Interviewer: The starting design is a 64-residue minibinder against the bacterial protein-export protein SecB.

Target: MENTQNPADAAQEQFGIQNVYIKDISFETPNSPQIFMEEWKPQMDMELSNKINKLQEDLFEVVLNITATVKVGEKTAFLIEVHQAGIFLIKGFAQDKLSYMLNSYCPNILFPFARELITSTVTRGGFQPLLLAPINFEALYAQQQEEGQKNTLN

Starting binder: NPNDDAVELIDKMRFFEDGDDFAFEVGVDVIQRGRRQEVERSPAVIEIAREHLELVKPGLAAGR

Modelled complex:
């Protein structure tokens, strides 16, 4: 809410979304059409991460990476990888607030876009929809801080 | 951009059948200077995995 470090900085706190785009997507169905004859007993491995690239002063690219691999028995039904990106203007916030926004607030904004793409793409592959539940990026970030991880440098 | 000291966390979740029910396993990998290390399970990742368990069961999806 308020930054007491510099009154002018507090009055100039700015957040803007400059662009939202898919940086990379891959989708493979290596055992189609034969996989459709298998009993649907899926095992899913999912990986989630984000990467922050400082583009210039106050301007950041945040990339939310989601990979899902679904197997039936020993056979891969599908593999999908999404790199959902956005460019954010984040100005006038203290360092700890900036880190929180980049690692929680921004990924939270990007997630619905990645979720929609995963769901629609998996369905187009002929499989049951893969519906990702909402993710508590705040809790995830808090846990990452406790594990001594370092976030993006300014 | 000092990428050499950057730490990346990869939250991992596995959903699978266990007898007549569904189960999950969770983990976190830390990547620093190109090295990947597996660390203790995060409570946050466990909660996320629990919320996603219903997505593996056909026809059911639940957010928490």
């Amino acid at each position: 809410m308020e930054n007491t470090q510099n009154p002018a900085d507090a009055a100039q706190e700015q957040f803007g979304i400059q662009n939202v785009y898919i940086k990379d997507i891959s989708f493979e169905t290596p055992n189609s059409p034969q996989i459709f004859m298998e009993e649907w007993k899926p095992q899913m491995d999912m990986e989630l991460s984000n990467k922050i690239n400082k583009l210039q002063e106050d301007l950041f690219e945040v990339v939310l990476n989601i990979t899902a691999t679904v197997k039936v028995g020993e056979k891969t039904a599908f593999l999908i990888e999404v790199h959902q990106a956005g460019i954010f203007l984040i100005k006038g916030f203290a360092q700890d607030k900036l880190s929180y926004m980049l690692n929680s607030y921004c990924p939270n904004i990007l997630f619905p876009f990645a979720r929609e793409l995963i769901t629609s793409t998996v369905t187009r592959g002929g499989f049951q929809p893969l519906l990702l539940a909402p993710i508590n990026f705040e809790a995830l970030y808090a846990q990452q801080q406790e594990e001594g991880q370092k976030n993006t440098l300014n | 951009n000092p990428n050499d000291d950057a730490v990346e966390l990869i939250d991992k979740m596995r959903f699978f059948e266990d007898g007549d029910d569904f189960a999950f396993e969770v983990g976190v990998d830390v990547i620093q200077r190109g090295r990947r290390q597996e660390v203790e399970r995060s409570p946050a990742v466990i909660e996320i995995a629990r919320e996603h368990l219903e997505l593996v069961k056909p026809g059911l999806a639940a957010g928490r």

How does it sit?

Designer: Its first strand pairs with a target strand, with backbone hydrogen bonds from binder Asp11, Met13 and Phe15 to target Leu48, Met46 and Met44. Its helix lies against target residues including Ala133, Ile135 and Leu140. Every structure and outcome here is a computed view of the interface, not a laboratory measurement.

Interviewer: Binder Ile10 rests against target Glu47. Does isoleucine 10 to leucine push affinity up or down?

Designer: Down, by prediction, and the binder has no reliable placement on the target. The contacts don't explain why so mild a mutation hurts. Ile10 stays.

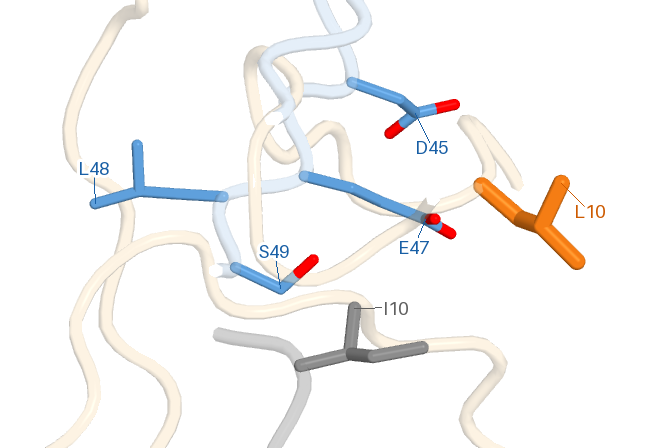
Isoleucine 10 to leucine, overlaid on the earlier pose, with the old side chain gray, the new orange, and target Asp45, Glu47, Leu48 and Ser49 blue. The close-ups each come from a single predicted structure, whose polar contacts are dashed; the text goes by what most predictions agree on, which may be fewer bonds.

Interviewer: In the binder's helix, Gly59 grazes target Gln128. Should glycine 59 to phenylalanine go into affinity maturation?

Designer: Yes; predicted binding improves greatly, making this the best design so far. Phe59 nestles among target Trp40, Val70, Phe78, Gln128 and Leu130, and its backbone hydrogen-bonds to Trp40. Binder Val56 also gains target Met44. The ring probably fills a largely hydrophobic pocket that glycine leaves empty.

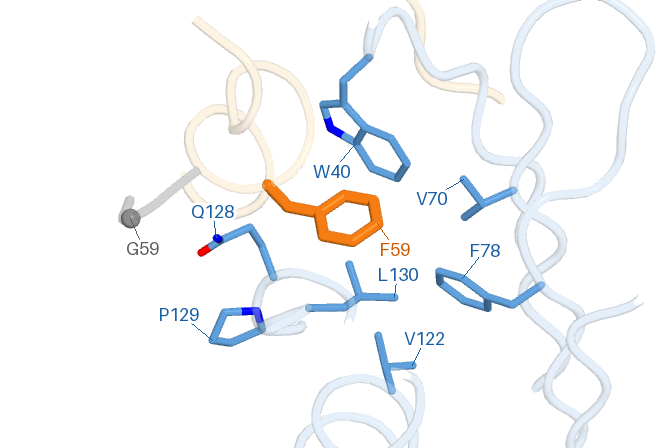
Glycine 59 to phenylalanine, with the old binder overlaid on the new pose, near target Trp40, Val70, Phe78 and Leu130.

Interviewer: Gln37, on the binder's third strand, has no lasting target contact. Is glutamine 37 to arginine an upgrade?

Designer: More of a sidegrade, as modelled. Arginine hydrogen-bonds to target Asn151, but a peripheral bond may gain little over bonding to water. Gln37 stays.

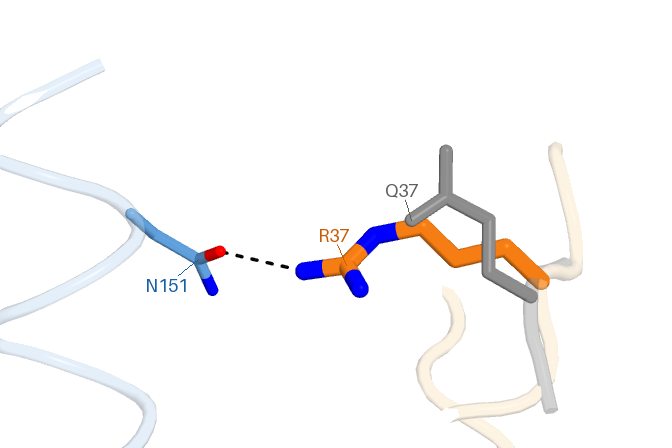
Glutamine 37 to arginine, beside target Asn151.

Interviewer: Binder Arg14 lies against target Gln43 and forms a salt bridge with Asp45. Which way does arginine 14 to asparagine move affinity?

Designer: Down, in the prediction. Asparagine still touches both residues and hydrogen-bonds to target Asp45 and the Met44 backbone. Those neutral bonds apparently don't replace the charge pairing, so arginine remains.

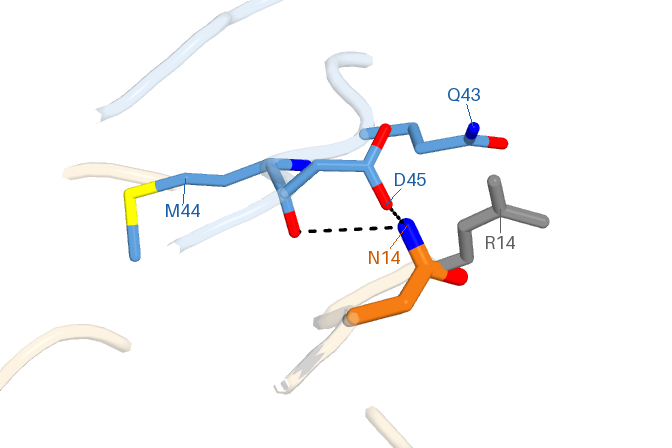
Arginine 14 to asparagine, with target Gln43, Met44 and Asp45.

Interviewer: Binder Leu60 touches target Pro42, and its backbone bonds to target Trp40. Does leucine 60 to tyrosine belong in affinity maturation?

Designer: No; it is expected to undermine binding. Tyrosine keeps Pro42, but binder Leu55 loses target Leu131 and Leu132, and binder Val56 loses target Met44. The larger ring may nudge the helix out of place.

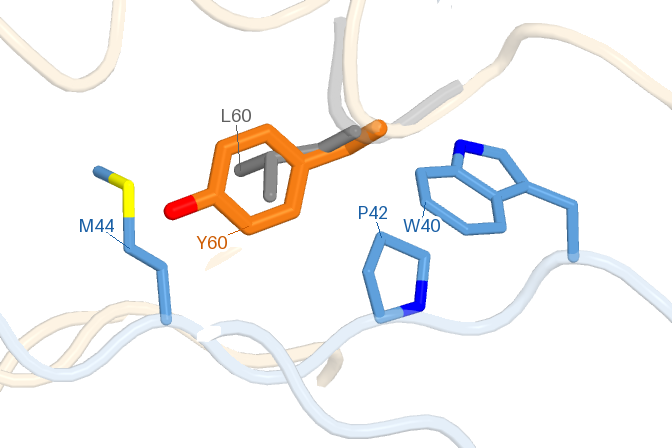
Leucine 60 to tyrosine, with target Trp40, Pro42 and Met44.

Interviewer: Binder Glu51 only brushes target Ala133 and Pro134. Is glutamate 51 to glutamine an upgrade?

Designer: No, a predicted sidegrade, and it isn't kept. Glutamine sits just as loosely, suggesting that the charge matters little here.

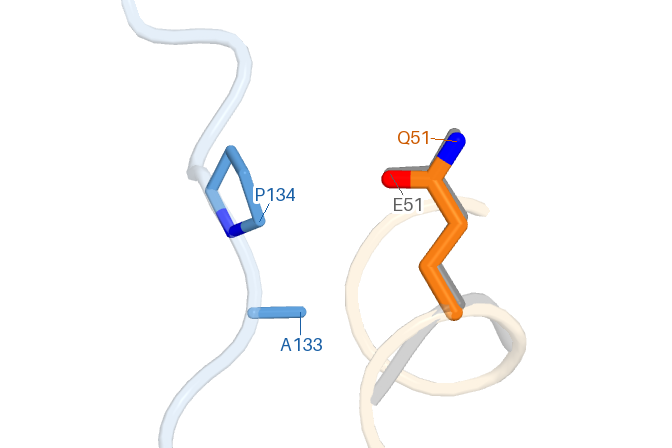
Glutamate 51 to glutamine, near target Ala133 and Pro134.

Interviewer: Along the paired strands, binder Met13 now touches target Met46 and Leu48, and binder Phe15 touches target Met44. I'd welcome your opinion on methionine 13 to glutamate with phenylalanine 15 to aspartate.

Designer: Predicted affinity goes far down, with no dependable bound arrangement. Placing acids against hydrophobic side chains probably costs too much hydration, though neither mutation can be blamed alone.

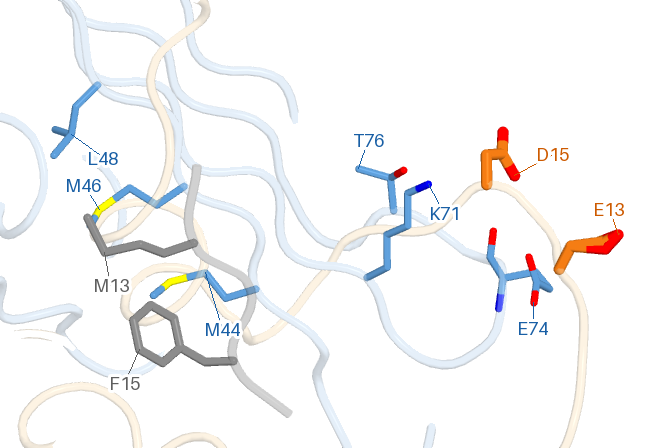
Methionine 13 to glutamate and phenylalanine 15 to aspartate, overlaid on the earlier pose near target Met44, Met46 and Leu48.

Interviewer: Take that same Met13, and binder Phe59 in its pocket by target Trp40. Should methionine 13 to tyrosine with phenylalanine 59 to leucine go forward?

Designer: Optional; computed binding seems unaffected. Tyrosine keeps its backbone bond and packing with target Met46 but loses Leu48. Leucine keeps target Phe78, Gln128 and Leu130 and the backbone bond to Trp40, while binder Val7 and Leu9 gain contacts on the target's last helix. Other bulky, uncharged residues seem tolerated, at least together. Met13 and Phe59 stay.

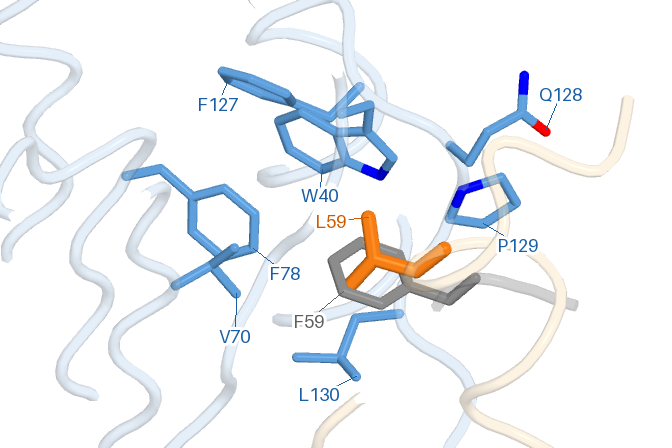
Phenylalanine 59 to leucine, among target Trp40, Val70, Phe78 and Leu130.

Interviewer: With the binder's salt bridge to target Asp45 and its pocket contacts in place, is arginine 14 to methionine plus phenylalanine 59 to serine an upgrade?

Designer: No, a large predicted downgrade, with no trustworthy docking. Methionine lacks the charge and serine is small and polar, so both interactions probably suffer. Their shares can't be separated.

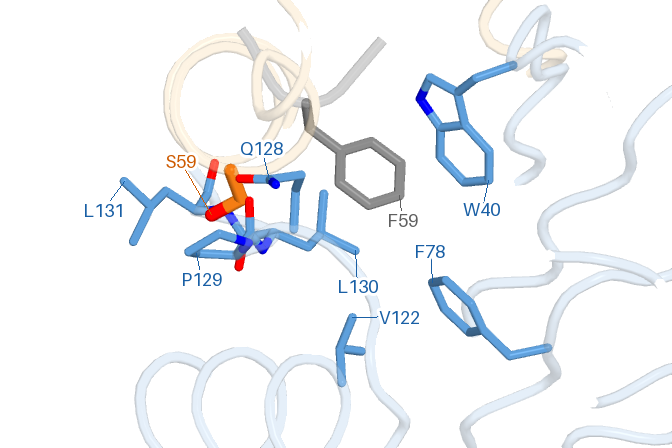
Phenylalanine 59 to serine, overlaid on the earlier pose near target Trp40, Phe78 and Leu130.

Interviewer: Binder His52 touches target Met46, Leu132, Ala133 and Ile135, bonding to the Ala133 backbone. Binder Leu55 touches target Leu131, Leu132 and Ala133. Does histidine 52 to glutamine with leucine 55 to alanine push affinity up or down?

Designer: Up, as predicted, and this becomes the best design so far. Both new residues touch Ala133, glutamine preserves the hydrogen bond, and binder Val56 gains target Leu130. Slimmer side chains may let the helix settle better despite the lost contacts, but the credit belongs to the pair.

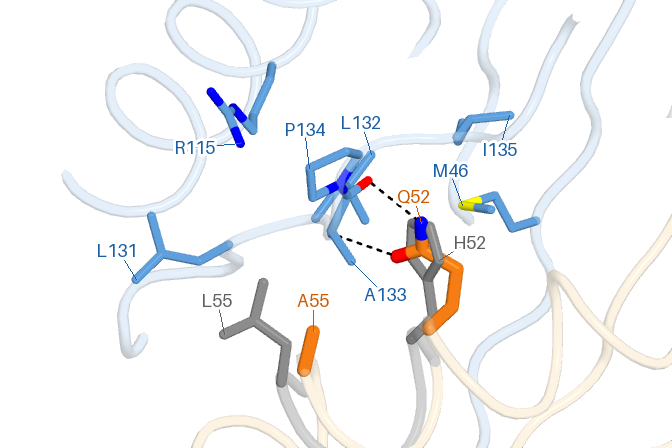
Histidine 52 to glutamine and leucine 55 to alanine, near target Met46, Leu131, Leu132, Ala133 and Ile135.

Interviewer: Binder Ala55 now rests on target Ala133. Should alanine 55 to serine go into affinity maturation?

Designer: Optional; modelled binding is about the same. Serine keeps that contact and bonds to the target's Leu131 backbone, while binder Phe59 gains target Pro129. The bond may merely repay the hydroxyl's lost hydration. Alanine stays.

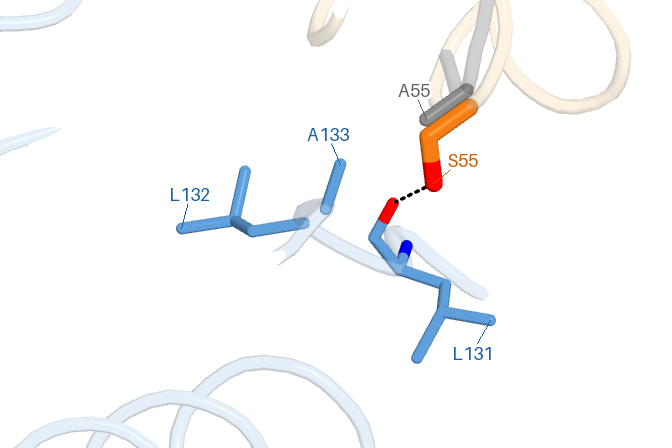
Alanine 55 to serine, with target Leu131, Leu132 and Ala133.

Interviewer: Arg41, in a binder loop, makes no consistent target contact. Is arginine 41 to proline an upgrade?

Designer: Yes, a predicted upgrade, giving the best design so far. Proline only skims target Gln143, but binder Leu9 and Val28 gain that residue, and binder Val30 gains target Glu147. Binder Ala44, Ile48 and Val56 lose target Ala139, Ile135 and Met44, respectively. Proline may stiffen the loop and favor a seating with the sheet against the target's last helix.

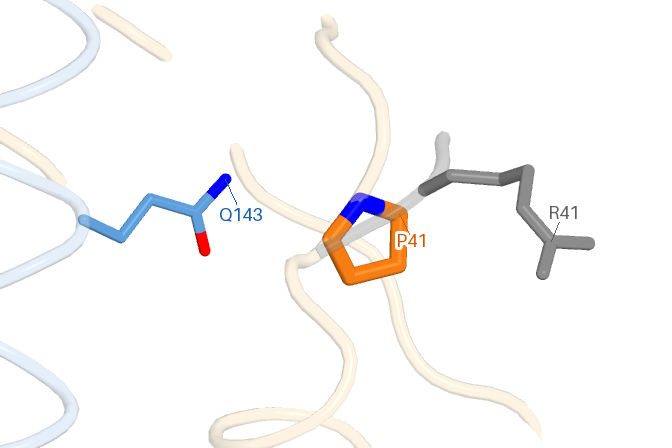
Arginine 41 to proline, beside target Gln143.

Interviewer: Given that contact between binder Val30 and target Glu147, which way does valine 30 to isoleucine push affinity?

Designer: Neither direction, the prediction suggests. Isoleucine finds no regular partner and other sheet contacts slip, while binder Ala44 gains target Ala139, Leu140 and Gln143. The changes may cancel. Valine stays.

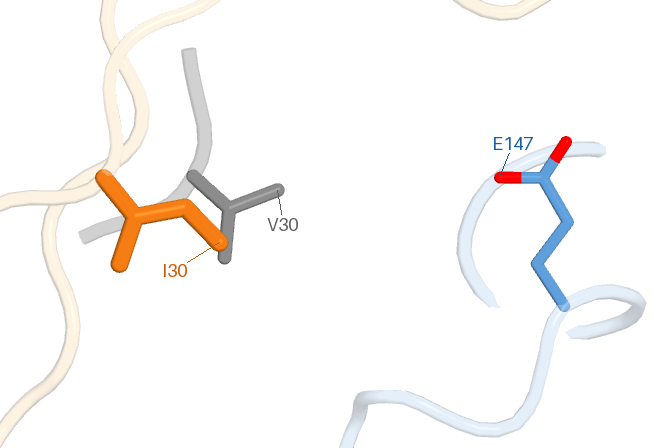
Valine 30 to isoleucine, near target Glu147.

Interviewer: Binder Phe16 touches target Gln43, while Arg64, at the binder's tip, has no settled partner. Should phenylalanine 16 to leucine with arginine 64 to tyrosine go forward?

Designer: Optional; expected binding is similar, and neither is kept. Leucine only brushes target Pro42 and Gln43. Tyrosine lies against target Ile35, Phe36, Glu38, Trp40 and Phe127 and adds hydrogen bonds. Pinning a loose tail, or weakening position 16's contact, might offset that gain.

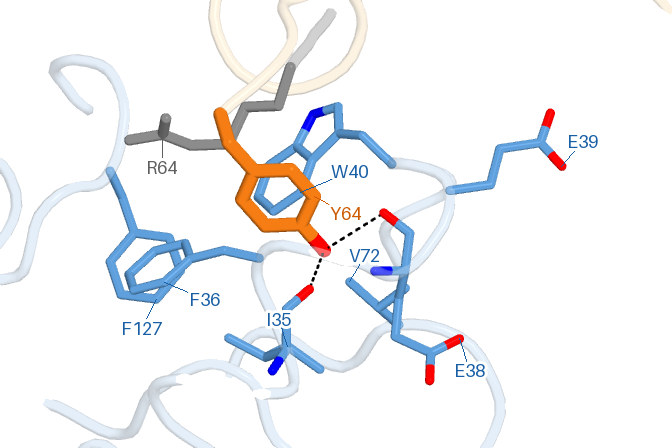
Arginine 64 to tyrosine, with target Ile35, Phe36, Glu38, Trp40 and Phe127.

Interviewer: Binder Glu8 forms a salt bridge with target Lys51, and binder Ile10 touches target Glu47. Is glutamate 8 to alanine with isoleucine 10 to alanine an upgrade?

Designer: No, a computed sidegrade, so both originals remain. Ala8 loses the bridge and grazes target Gln144, while Ala10 still meets Glu47. Binder Arg36 gains a salt bridge to that glutamate, perhaps compensating. In this pairing, position 10 apparently needs no branched side chain.

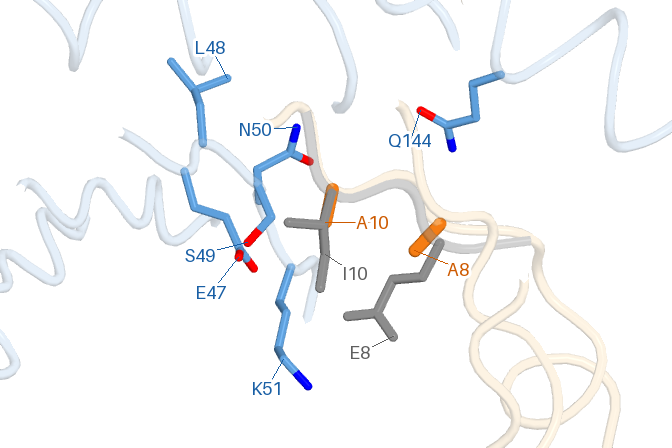
Glutamate 8 to alanine and isoleucine 10 to alanine, near target Glu47, Lys51 and Gln144.

Interviewer: Binder Ile48 sits against target Asn136 and Leu140. Does isoleucine 48 to glutamine raise or lower affinity?

Designer: Neither, as modelled. Glutamine keeps Asn136 and loses Leu140, which binder Leu9 picks up, possibly keeping that hydrophobic surface covered. Isoleucine stays.

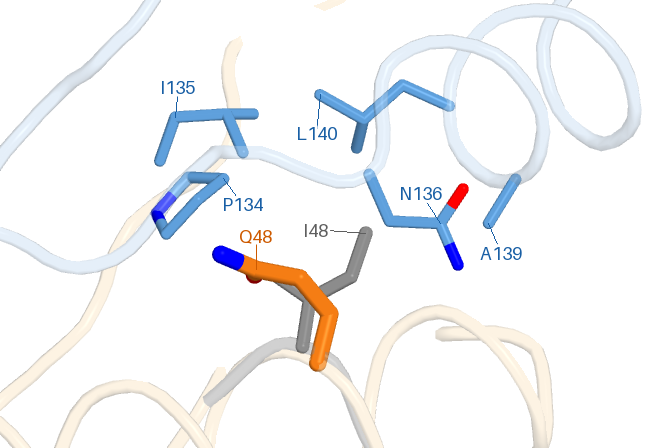
Isoleucine 48 to glutamine, with target Asn136, Ala139 and Leu140.

Interviewer: Binder Val45 touches target Leu140 and Gln143, and binder Ala62 touches target Gln128. Should valine 45 to histidine with alanine 62 to tryptophan enter affinity maturation?

Designer: Optional; predicted binding holds level, and neither carries forward. Histidine scarcely reaches valine's partners, tryptophan adds target Trp40, and binder Phe59 and Leu60 gain target Met44. A loss at one site may balance a gain at the other.

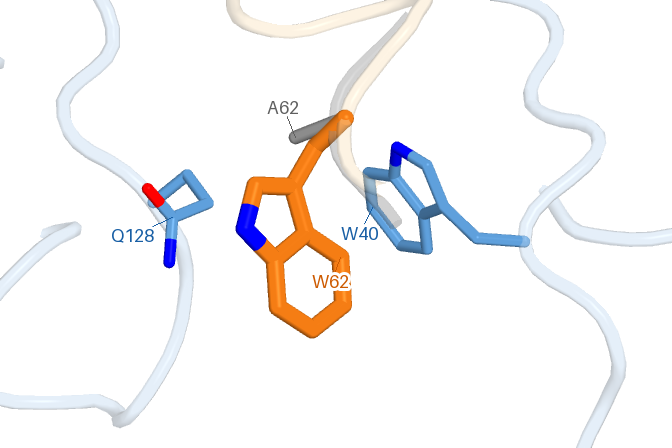
Alanine 62 to tryptophan, near target Trp40 and Gln128.

Interviewer: Back at binder Glu8 and its bridge to target Lys51, is glutamate 8 to glutamine an upgrade?

Designer: A sidegrade, by prediction. Glutamine still lies against Lys51 without the charge, so, as with alanine, this bridge looks dispensable. Glutamate stays.

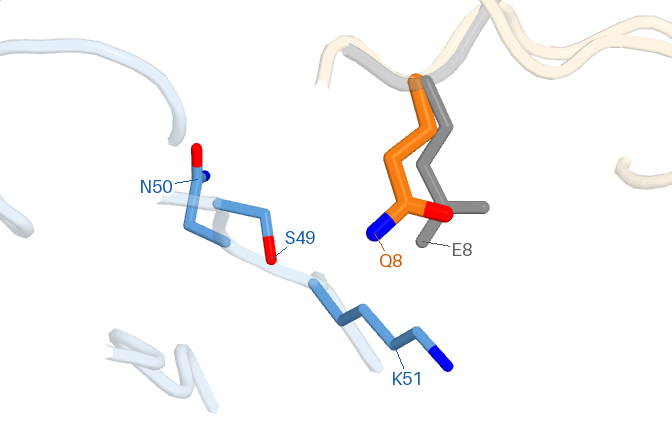
Glutamate 8 to glutamine, with target Ser49, Asn50 and Lys51.

Interviewer: Binder loop residue Ser42 touches target Gln143 and bonds to it through its own backbone. Where does serine 42 to glutamate push affinity?

Designer: In neither direction, according to the prediction. Both interactions persist, probably because the bond doesn't depend on the side chain. Serine stays.

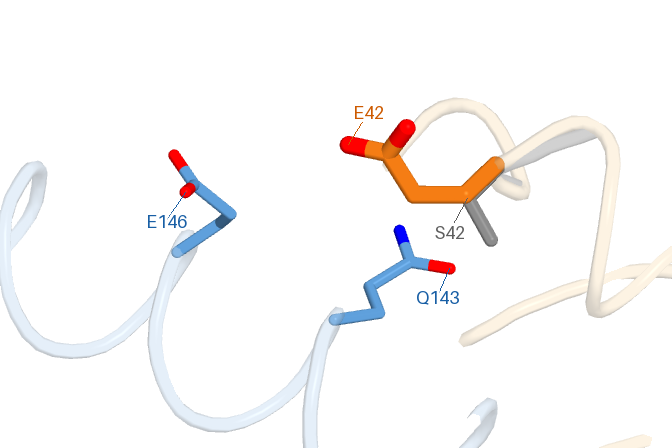
Serine 42 to glutamate, near target Gln143 and Glu146.

Interviewer: Which design is best overall?

Designer: The one combining glycine 59 to phenylalanine, histidine 52 to glutamine, leucine 55 to alanine and arginine 41 to proline. It is predicted to bind far better than the start, with a confidently modelled interface.

Its sequence: NPNDDAVELIDKMRFFEDGDDFAFEVGVDVIQRGRRQEVEPSPAVIEIAREQLEAVKPFLAAGR

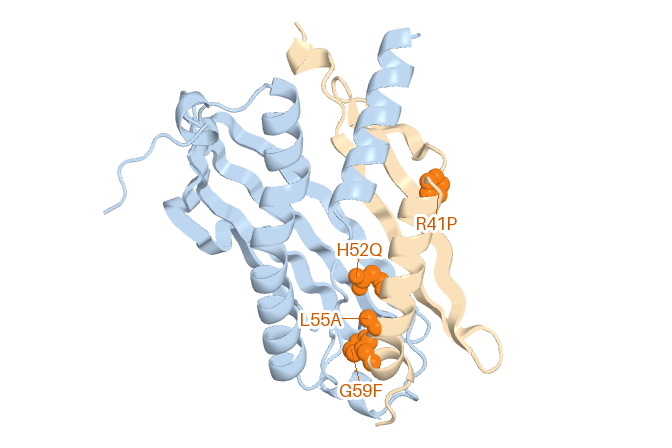
The final complex, with the target pale blue, the binder pale orange and side chains differing from the start as orange spheres.

Interviewer: What does this target want from a binder?

Designer: The predictions favor a strand paired with target Met44 through Leu48, carrying bulky, uncharged side chains at binder positions 13 and 15 and arginine at 14, opposite target Asp45. They favor a large hydrophobic residue at binder position 59, reaching target Trp40, Phe78 and Leu130. Binder Gln52 and Ala55 together suit the target loop around Ala133, and proline at binder position 41 seems to help the sheet meet target Gln143 and Glu147.

They disfavor paired acids at binder positions 13 and 15, leucine at 10, tyrosine at 60, and losing the charge at 14, especially alongside serine at 59. Extra hydrogen bonds around the edges bring no clear predicted benefit.